# Fitting a helical minibinder to a plant 14-3-3 protein

A surface that mixes oily patches with charged side chains sets a binder two tasks: cover the nonpolar groups, and leave each charge with water or a suitable partner. Here that surface belongs to a 14-3-3 domain-containing protein from green plants (Viridiplantae), and the binder has 67 residues. All structures and binding effects described here are predicted, not measured.

Target sequence: MSSTREENVYLAKLAEQAERYEEMVEFMEKVAKTVDSEELTVEERNLLSVAYKNVIGARRASWRIISSIEQKEESRGNEDHVALIKDYRGKVETELGKICDGILNLWILTLFPLRLWPSPKCFT

Starting binder: PPSRRERRMRMLRQLYDGGEDLLDIIAELAKAIEEGKSDEEINALFARADAIFAFFMKLYKKFRRSQ

Predicted structure:
């Protein structure tokens, strides 16, 4: 059962305050699917961008920490630990593909309308 | 010379950075248009956005082929 656009925007703001950014993305993706890309408000575009920025940032932070620990275990010769760490890092890297797809969709939804803004663009 | 592993790790770092750069330039463009910046300033931001997007897409295509 789908929530209304206004309810999803409210829940996205609540999720932001609660630092539940993956849910924040989910709420804003429902908003984006409910409307034409031409109808996203500036607020809605910003909320979706904020949500993705936090989601990708958390994955990068995790990736950096795991990669650092991997390097340390390599220098210590702990090959069994290195194999485990590589597997775990792979899980974080696999999630990156879905996040990148989301960012590309946001790019389409936001950049295309901004290029149509009333500006006499020189095509060079 | 960098190993295959080192090249992959660098590519992933750049992909994370590129994703954040895309999000930042979207916000910067929206703000510039809302504030009524000159056409010259806005066109410069679009040129930067195109460069960031091209670089991100190059890395993302490589990443997807490796999945």
């Amino acid at each position: 059962m789908s929530s209304t656009r206004e309810e999803n925007v409210y829940l996205a703001k609540l999720a932001e305050q609660a630092e539940r950014y993956e849910e924040m993305v989910e709420f804003m993706e429902k908003v984006a699917k409910t409307v034409d890309s031409e109808e996203l408000t500036v607020e809605e575009r910003n909320l979706l961008s904020v949500a993705y920025k936090n989601v990708i940032g958390a994955r990068r932070a995790s990736w950096r920490i795991i990669s650092s620990i991997e390097q340390k275990e390599e220098s210590r010769g702990n090959e069994d630990h290195v194999a485990l760490i590589k597997d775990y890092r792979g899980k974080v890297e696999t999630e990156l593909g879905k996040i990148c797809d989301g960012i590309l969709n946001l790019w389409i939804l936001t950049l295309f309308p901004l290029r149509l803004w009333p500006s006499p663009k020189c095509f060079t | 010379p960098p190993s295959r592993r080192e090249r992959r790790m660098r590519m992933l770092r750049q992909l994370y950075d590129g994703g954040e750069d895309l999000l930042d330039i979207i916000a910067e463009l929206a703000k510039a248009i809302e504030e009524g910046k000159s056409d010259e300033e806005i066109n410069a931001l679009f040129a930067r956005a195109d460069a960031i997007f091209a670089f991100f897409m190059k890395l993302y295509k490589k990443f997807r082929r490796s999945q």

The binder's first helix lies along target residues including K53, R60, W63 and L96, while its second meets C100, D101 and L104. Both reach target W107. Each step modifies the best design so far and is compared with it.

## Step 1: Y16D

Binder Y16, in the first helix, rests against target I56, R59, R60, W63 and L96. With aspartate there, computed binding goes down sharply, so Y16 stays.

No reliable bound arrangement emerges. Despite the nearby arginines, stripping water from a carboxylate in this partly oily site is probably too costly.

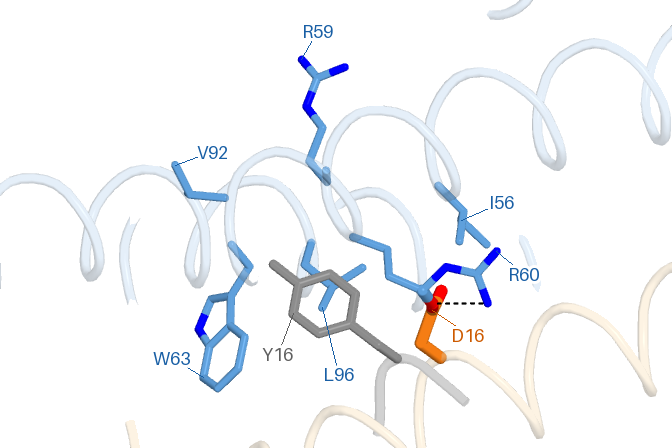
Y16D beside target I56, R59, R60, W63 and L96, with the old side chain gray, the new one orange and target residues blue. Throughout, dashed lines are the polar contacts of just the one model drawn; a bond that most other predictions lack is treated as absent in the text.

## Step 2: Y60H

On the second helix, binder Y60 touches target C100 and L104 and hydrogen-bonds to D101. Histidine brings a large predicted loss and is dropped.

The binder's placement becomes uncertain. A smaller, more polar ring may both cover the nonpolar patch poorly and fall short of D101.

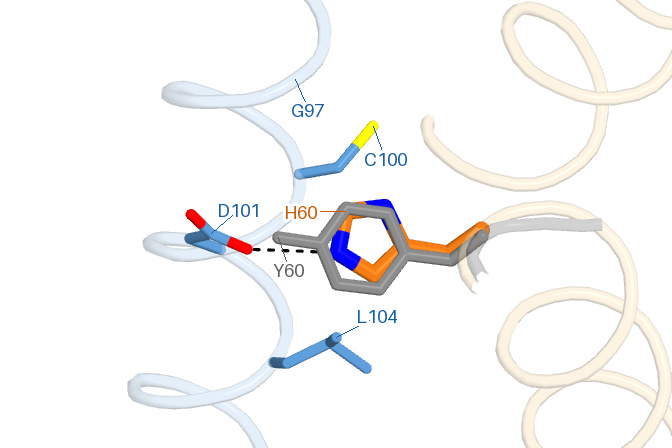
Y60H with target G97, C100, D101 and L104.

## Step 3: L15D

L15, in the binder's first helix, contacts target L96 and C100. Aspartate is predicted to weaken binding greatly, and leucine remains.

The complex cannot be modelled with confidence. Neither target residue can compensate a buried charge, which likely explains the loss.

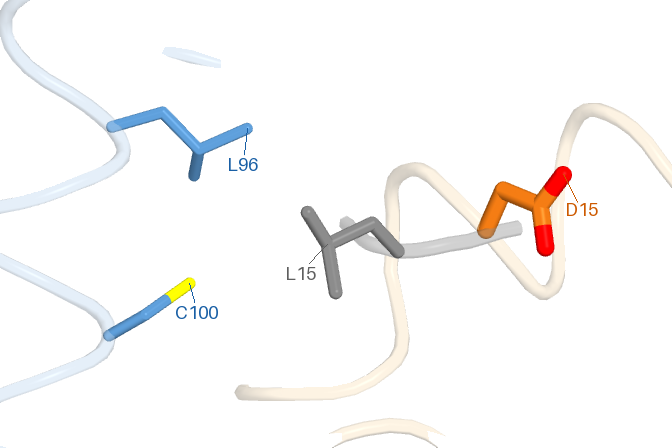
L15D laid onto the earlier design's pose, near target L96 and C100.

## Step 4: Y60I

Isoleucine replaces binder Y60, the partner of target C100, D101 and L104. Computed binding goes down, so tyrosine is retained.

I60 still touches C100 and L104 but cannot hydrogen-bond to D101. The loss comes despite new contacts from binder Y16 and F63, suggesting that tyrosine's reach and hydroxyl matter here.

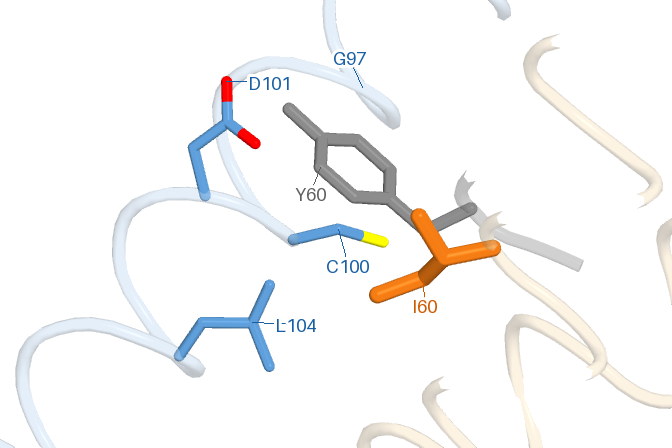
Y60I beside target C100, D101 and L104.

## Step 5: M9Y

First-helix M9 lies against target W63 and R89. Changing it to tyrosine leaves computed binding about level, and M9 stays.

Y9 keeps W63 and trades R89 for target S67, while binder Y16 gains a hydrogen bond to the backbone of target R59. Either side chain seems able to cover the tryptophan.

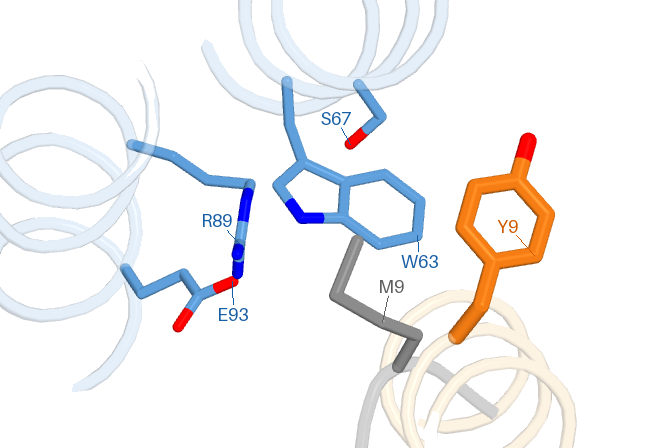
M9Y among target W63, S67, R89 and E93.

## Step 6: L12R

One turn along, binder L12 touches target W63 and E93. Arginine produces a large predicted loss and is discarded.

There is no dependable structure to inspect. Arginine could in principle pair with E93, but its long, charged side chain probably fits badly in the space leucine occupies.

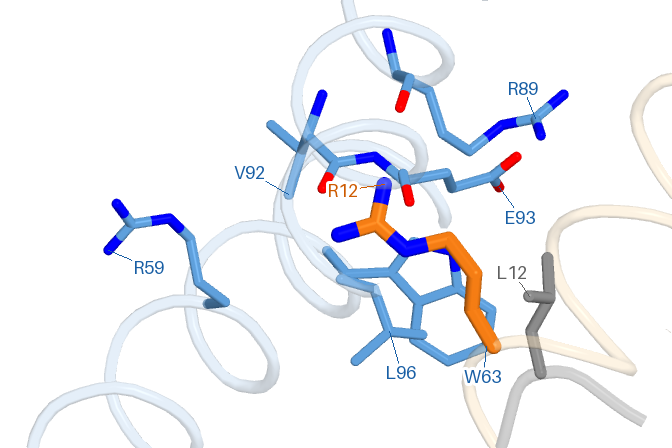
L12R laid onto the earlier design's pose, with target W63, R89, E93 and L96.

## Step 7: D39S and F53W

In the binder's second helix, D39 has no lasting target contact, while F53 meets target L104 and W107. Together, serine and tryptophan are predicted to weaken binding severely. Neither is kept.

The bound position is unresolved. Crowding by the larger ring is plausible, but the effect of D39S cannot be separated from it.

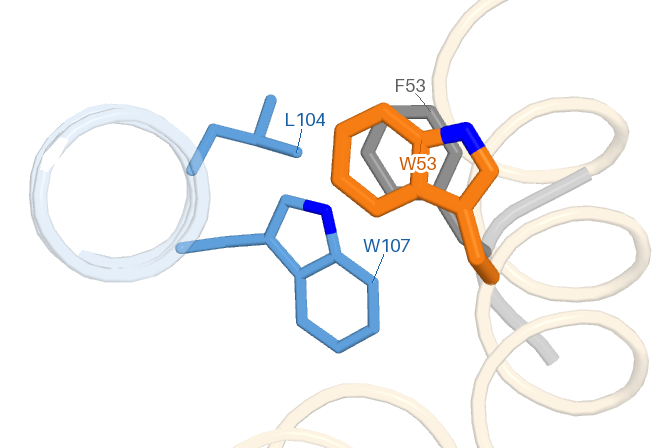
F53W next to target L104 and W107.

## Step 8: A49G

Second-helix A49 presses its methyl group against target W107. Removing that group gives a large predicted gain, and A49G joins the best design so far.

G49 only grazes W107, but binder L29 now reaches that ring, and binder Y16 hydrogen-bonds to the backbone of target R59. Glycine usually costs helix stability; here the extra room may let the binder settle around W107.

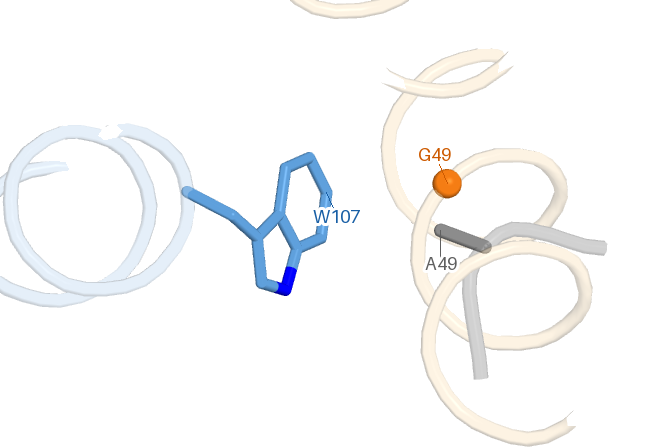
A49G facing target W107.

## Step 9: Y16F

Binder Y16 touches target I56, R59, R60, W63 and L96, with its hydroxyl bonded to the R59 backbone. Phenylalanine is predicted to strengthen binding and is carried forward.

F16 loses that bond but keeps the same neighbors and a hydrogen bond from its own backbone to R60. Perhaps the hydroxyl's bond does not repay the cost of leaving water.

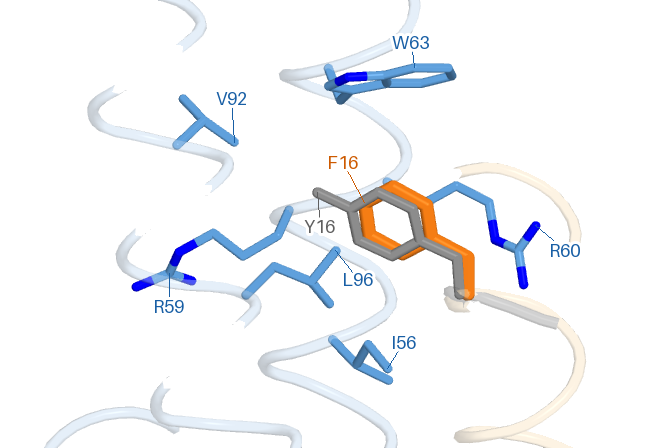
Y16F amid target I56, R59, R60, W63 and L96.

## Step 10: E34K and G49L

First-helix E34 contacts target V42, and binder G49 skims target W107. With lysine and leucine in their places, computed binding goes down steeply, and both are dropped.

The variant has no trustworthy placement. Leucine probably fills the room W107 needs, although the charge reversal could also contribute.

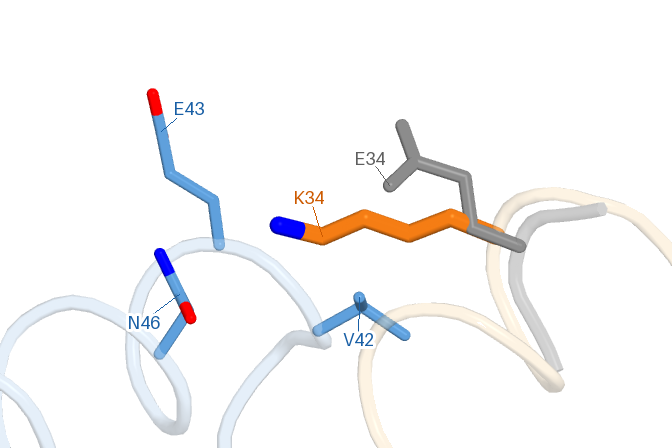
E34K laid onto the earlier design's pose, near target V42, E43 and N46.

## Step 11: F16T and D50E

Binder F16 sits among target I56, R59, R60, W63 and L96; second-helix D50 lightly brushes target W107 and L111. The paired replacements make little predicted difference and are not adopted.

T16 retains I56, R60 and L96 and hydrogen-bonds to R60, while E50 only skims W107. Contacts shift elsewhere too, with binder R8 replacing binder R13 against W63. A ring at position 16 appears dispensable, at least in this pairing.

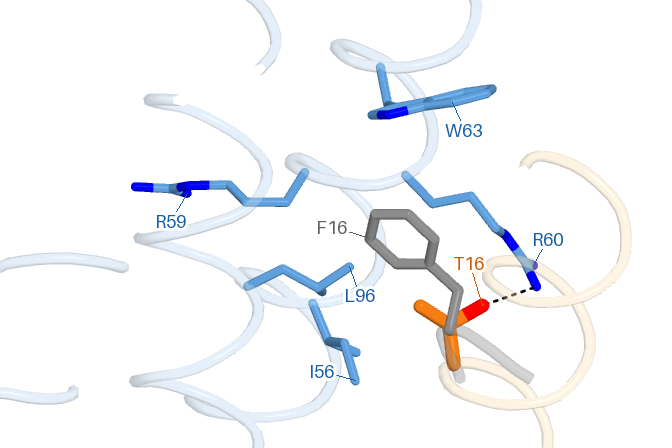
F16T with target I56, R59, R60, W63 and L96.

## Step 12: A30N and I33V

Late in the first helix, A30 scarcely reaches target V42, and I33 touches target L114. With asparagine and valine, computed binding goes up. Both enter the best design so far.

N30 lies against target N46 and hydrogen-bonds to it and to R45. V33 keeps L114, and binder F46 gains target W107. The amide's new bonds are a plausible cause, but neither replacement is tested alone.

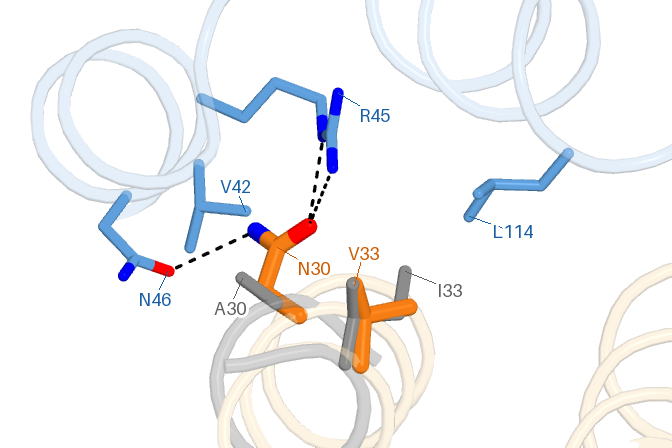
A30N and I33V with target V42, R45, N46 and L114.

## Step 13: R5L

Early in the first helix, R5 forms salt bridges with target E70 and E74. Predicted binding is essentially unchanged with leucine, so R5 remains.

L5 rests against target E70 and Q71, and binder M9 shifts from target R89 to S67 and Q71. This packing may offset the lost salt bridges, which often contribute little when exposed to water.

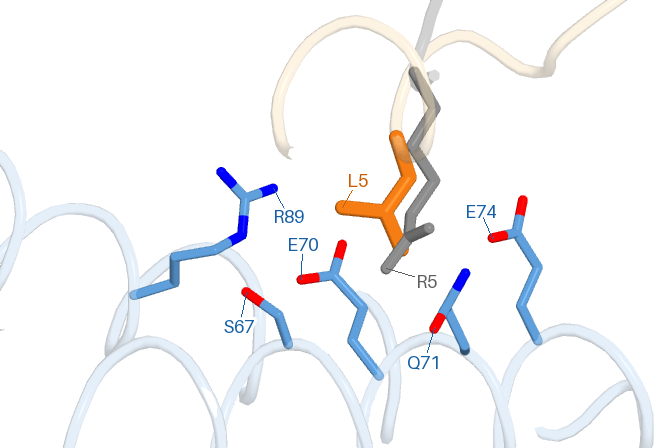
R5L near target E70, Q71 and E74.

## Step 14: L15S

Serine replaces binder L15, which covers target L96 and C100. The result is a large predicted loss, and leucine stays.

S15 makes no persistent contact. Neighboring F16 also loses target I56 and R59 and its backbone bond to R60, suggesting that leucine's nonpolar bulk seats this stretch of helix.

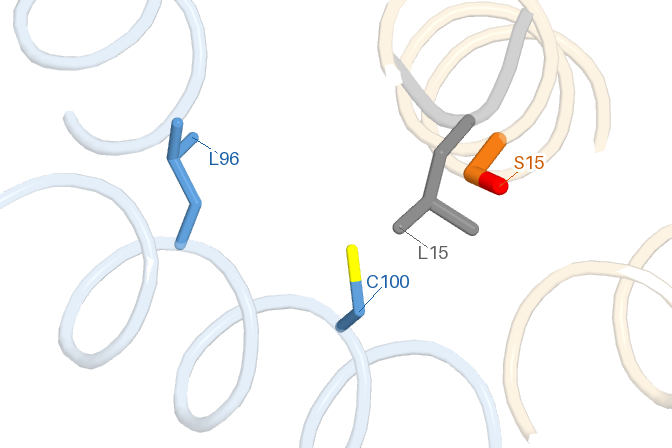
L15S beside target L96 and C100.

## Step 15: E20Q and E34G

First-helix E20 touches target I56 and forms a salt bridge with R60; binder E34 contacts target V42. Computed binding holds roughly steady with glutamine and glycine, and neither is retained.

Both new residues make only glancing contacts. Binder L23 loses target S49, and binder N30 loses target N46. The contacts do not explain why this costs so little.

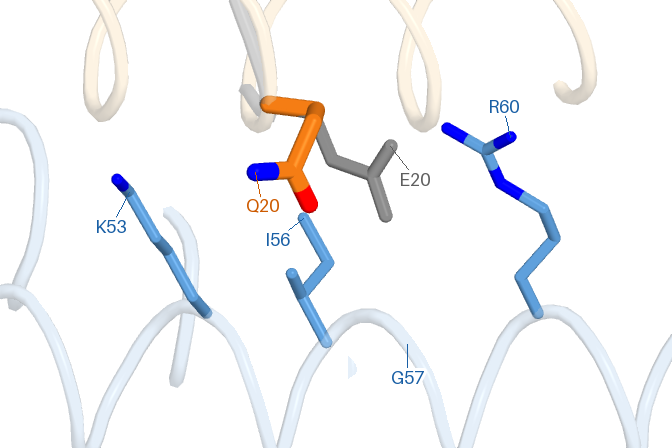
E20Q with target K53, I56, G57 and R60.

## Step 16: L12V

Valine shortens binder L12, which meets target W63 and E93. There is no appreciable predicted change, so L12 stays.

V12 keeps both partners, although binder F63 loses target G97. A smaller nonpolar side chain apparently suffices where arginine does not.

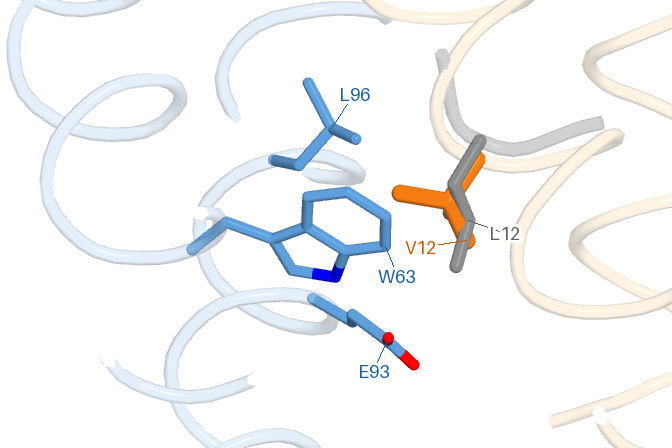
L12V beside target W63, E93 and L96.

## Step 17: I26K and F46Y

First-helix I26 touches target L106 and W107, while second-helix F46 contacts target W107, L111, L114 and R115. The two replacements are predicted to weaken binding and are set aside.

K26 meets target T110 instead, and Y46 merely brushes L111. Binder L29 loses W107, and binder N30 loses its bond to target R45. Added polarity probably disrupts this nonpolar cluster, though either replacement could be responsible.

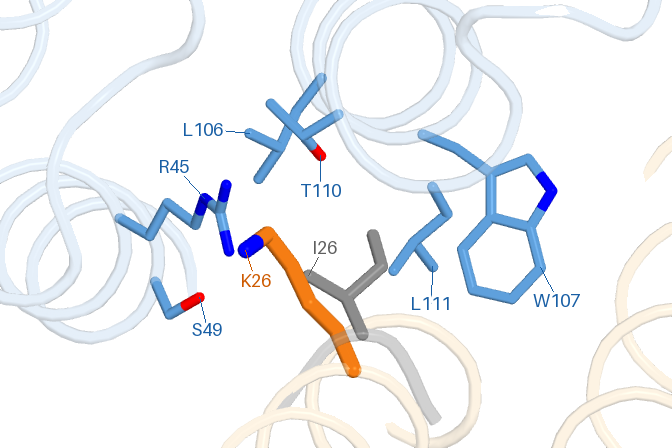
I26K near target L106, W107 and T110.

## Step 18: L15Y

Tyrosine takes the place of binder L15 against target L96 and C100. Computed binding goes down markedly, and leucine is kept.

Y15 holds only C100, and binder F16 again loses target I56, R59 and its backbone bond to R60. Taken with aspartate and serine, this suggests a site that needs both leucine's size and its nonpolar character.

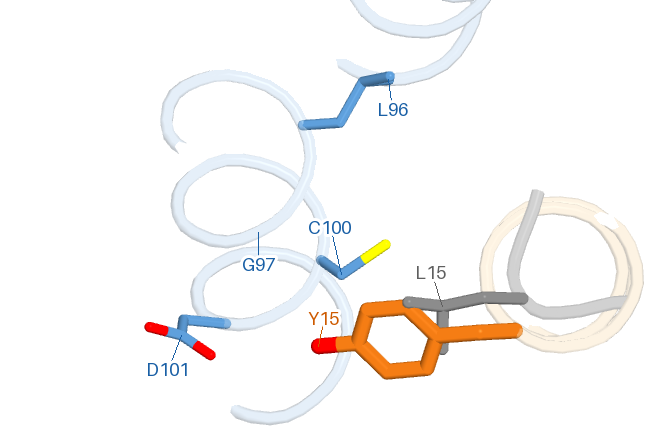
L15Y with target L96, G97, C100 and D101.

## What this target wants from a binder

The best design overall comes from step 12 and carries Y16F, A30N, I33V and A49G. It shows a large predicted gain over the start, with a confidently modelled interface.

Final binder: PPSRRERRMRMLRQLFDGGEDLLDIIAELNKAVEEGKSDEEINALFARGDAIFAFFMKLYKKFRRSQ

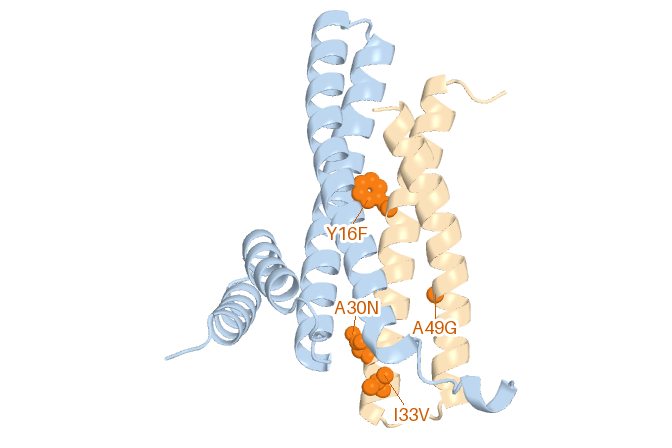
The whole final complex, with the target pale blue, the binder pale orange and side chains that differ from the start as orange spheres.

The predictions favor a fitted nonpolar core on the binder: leucine at 15 against target L96 and C100, leucine or valine at 12, and an uncharged residue such as phenylalanine at 16. Around target W107, they favor glycine at binder position 49, with I26, L29, F46 and F53 providing nonpolar cover.

Polar groups are favored where they find suitable partners: binder Y60 with target D101 and, tested alongside V33, binder N30 with target R45 and N46. Binder positions 5, 9 and 20 appear more tolerant.

The predictions argue against arginine at 12, aspartate at 16, polar or oversized residues at 15, and shorter substitutes for Y60. Less directly, through paired replacements, they also discourage adding bulk or polarity around target W107.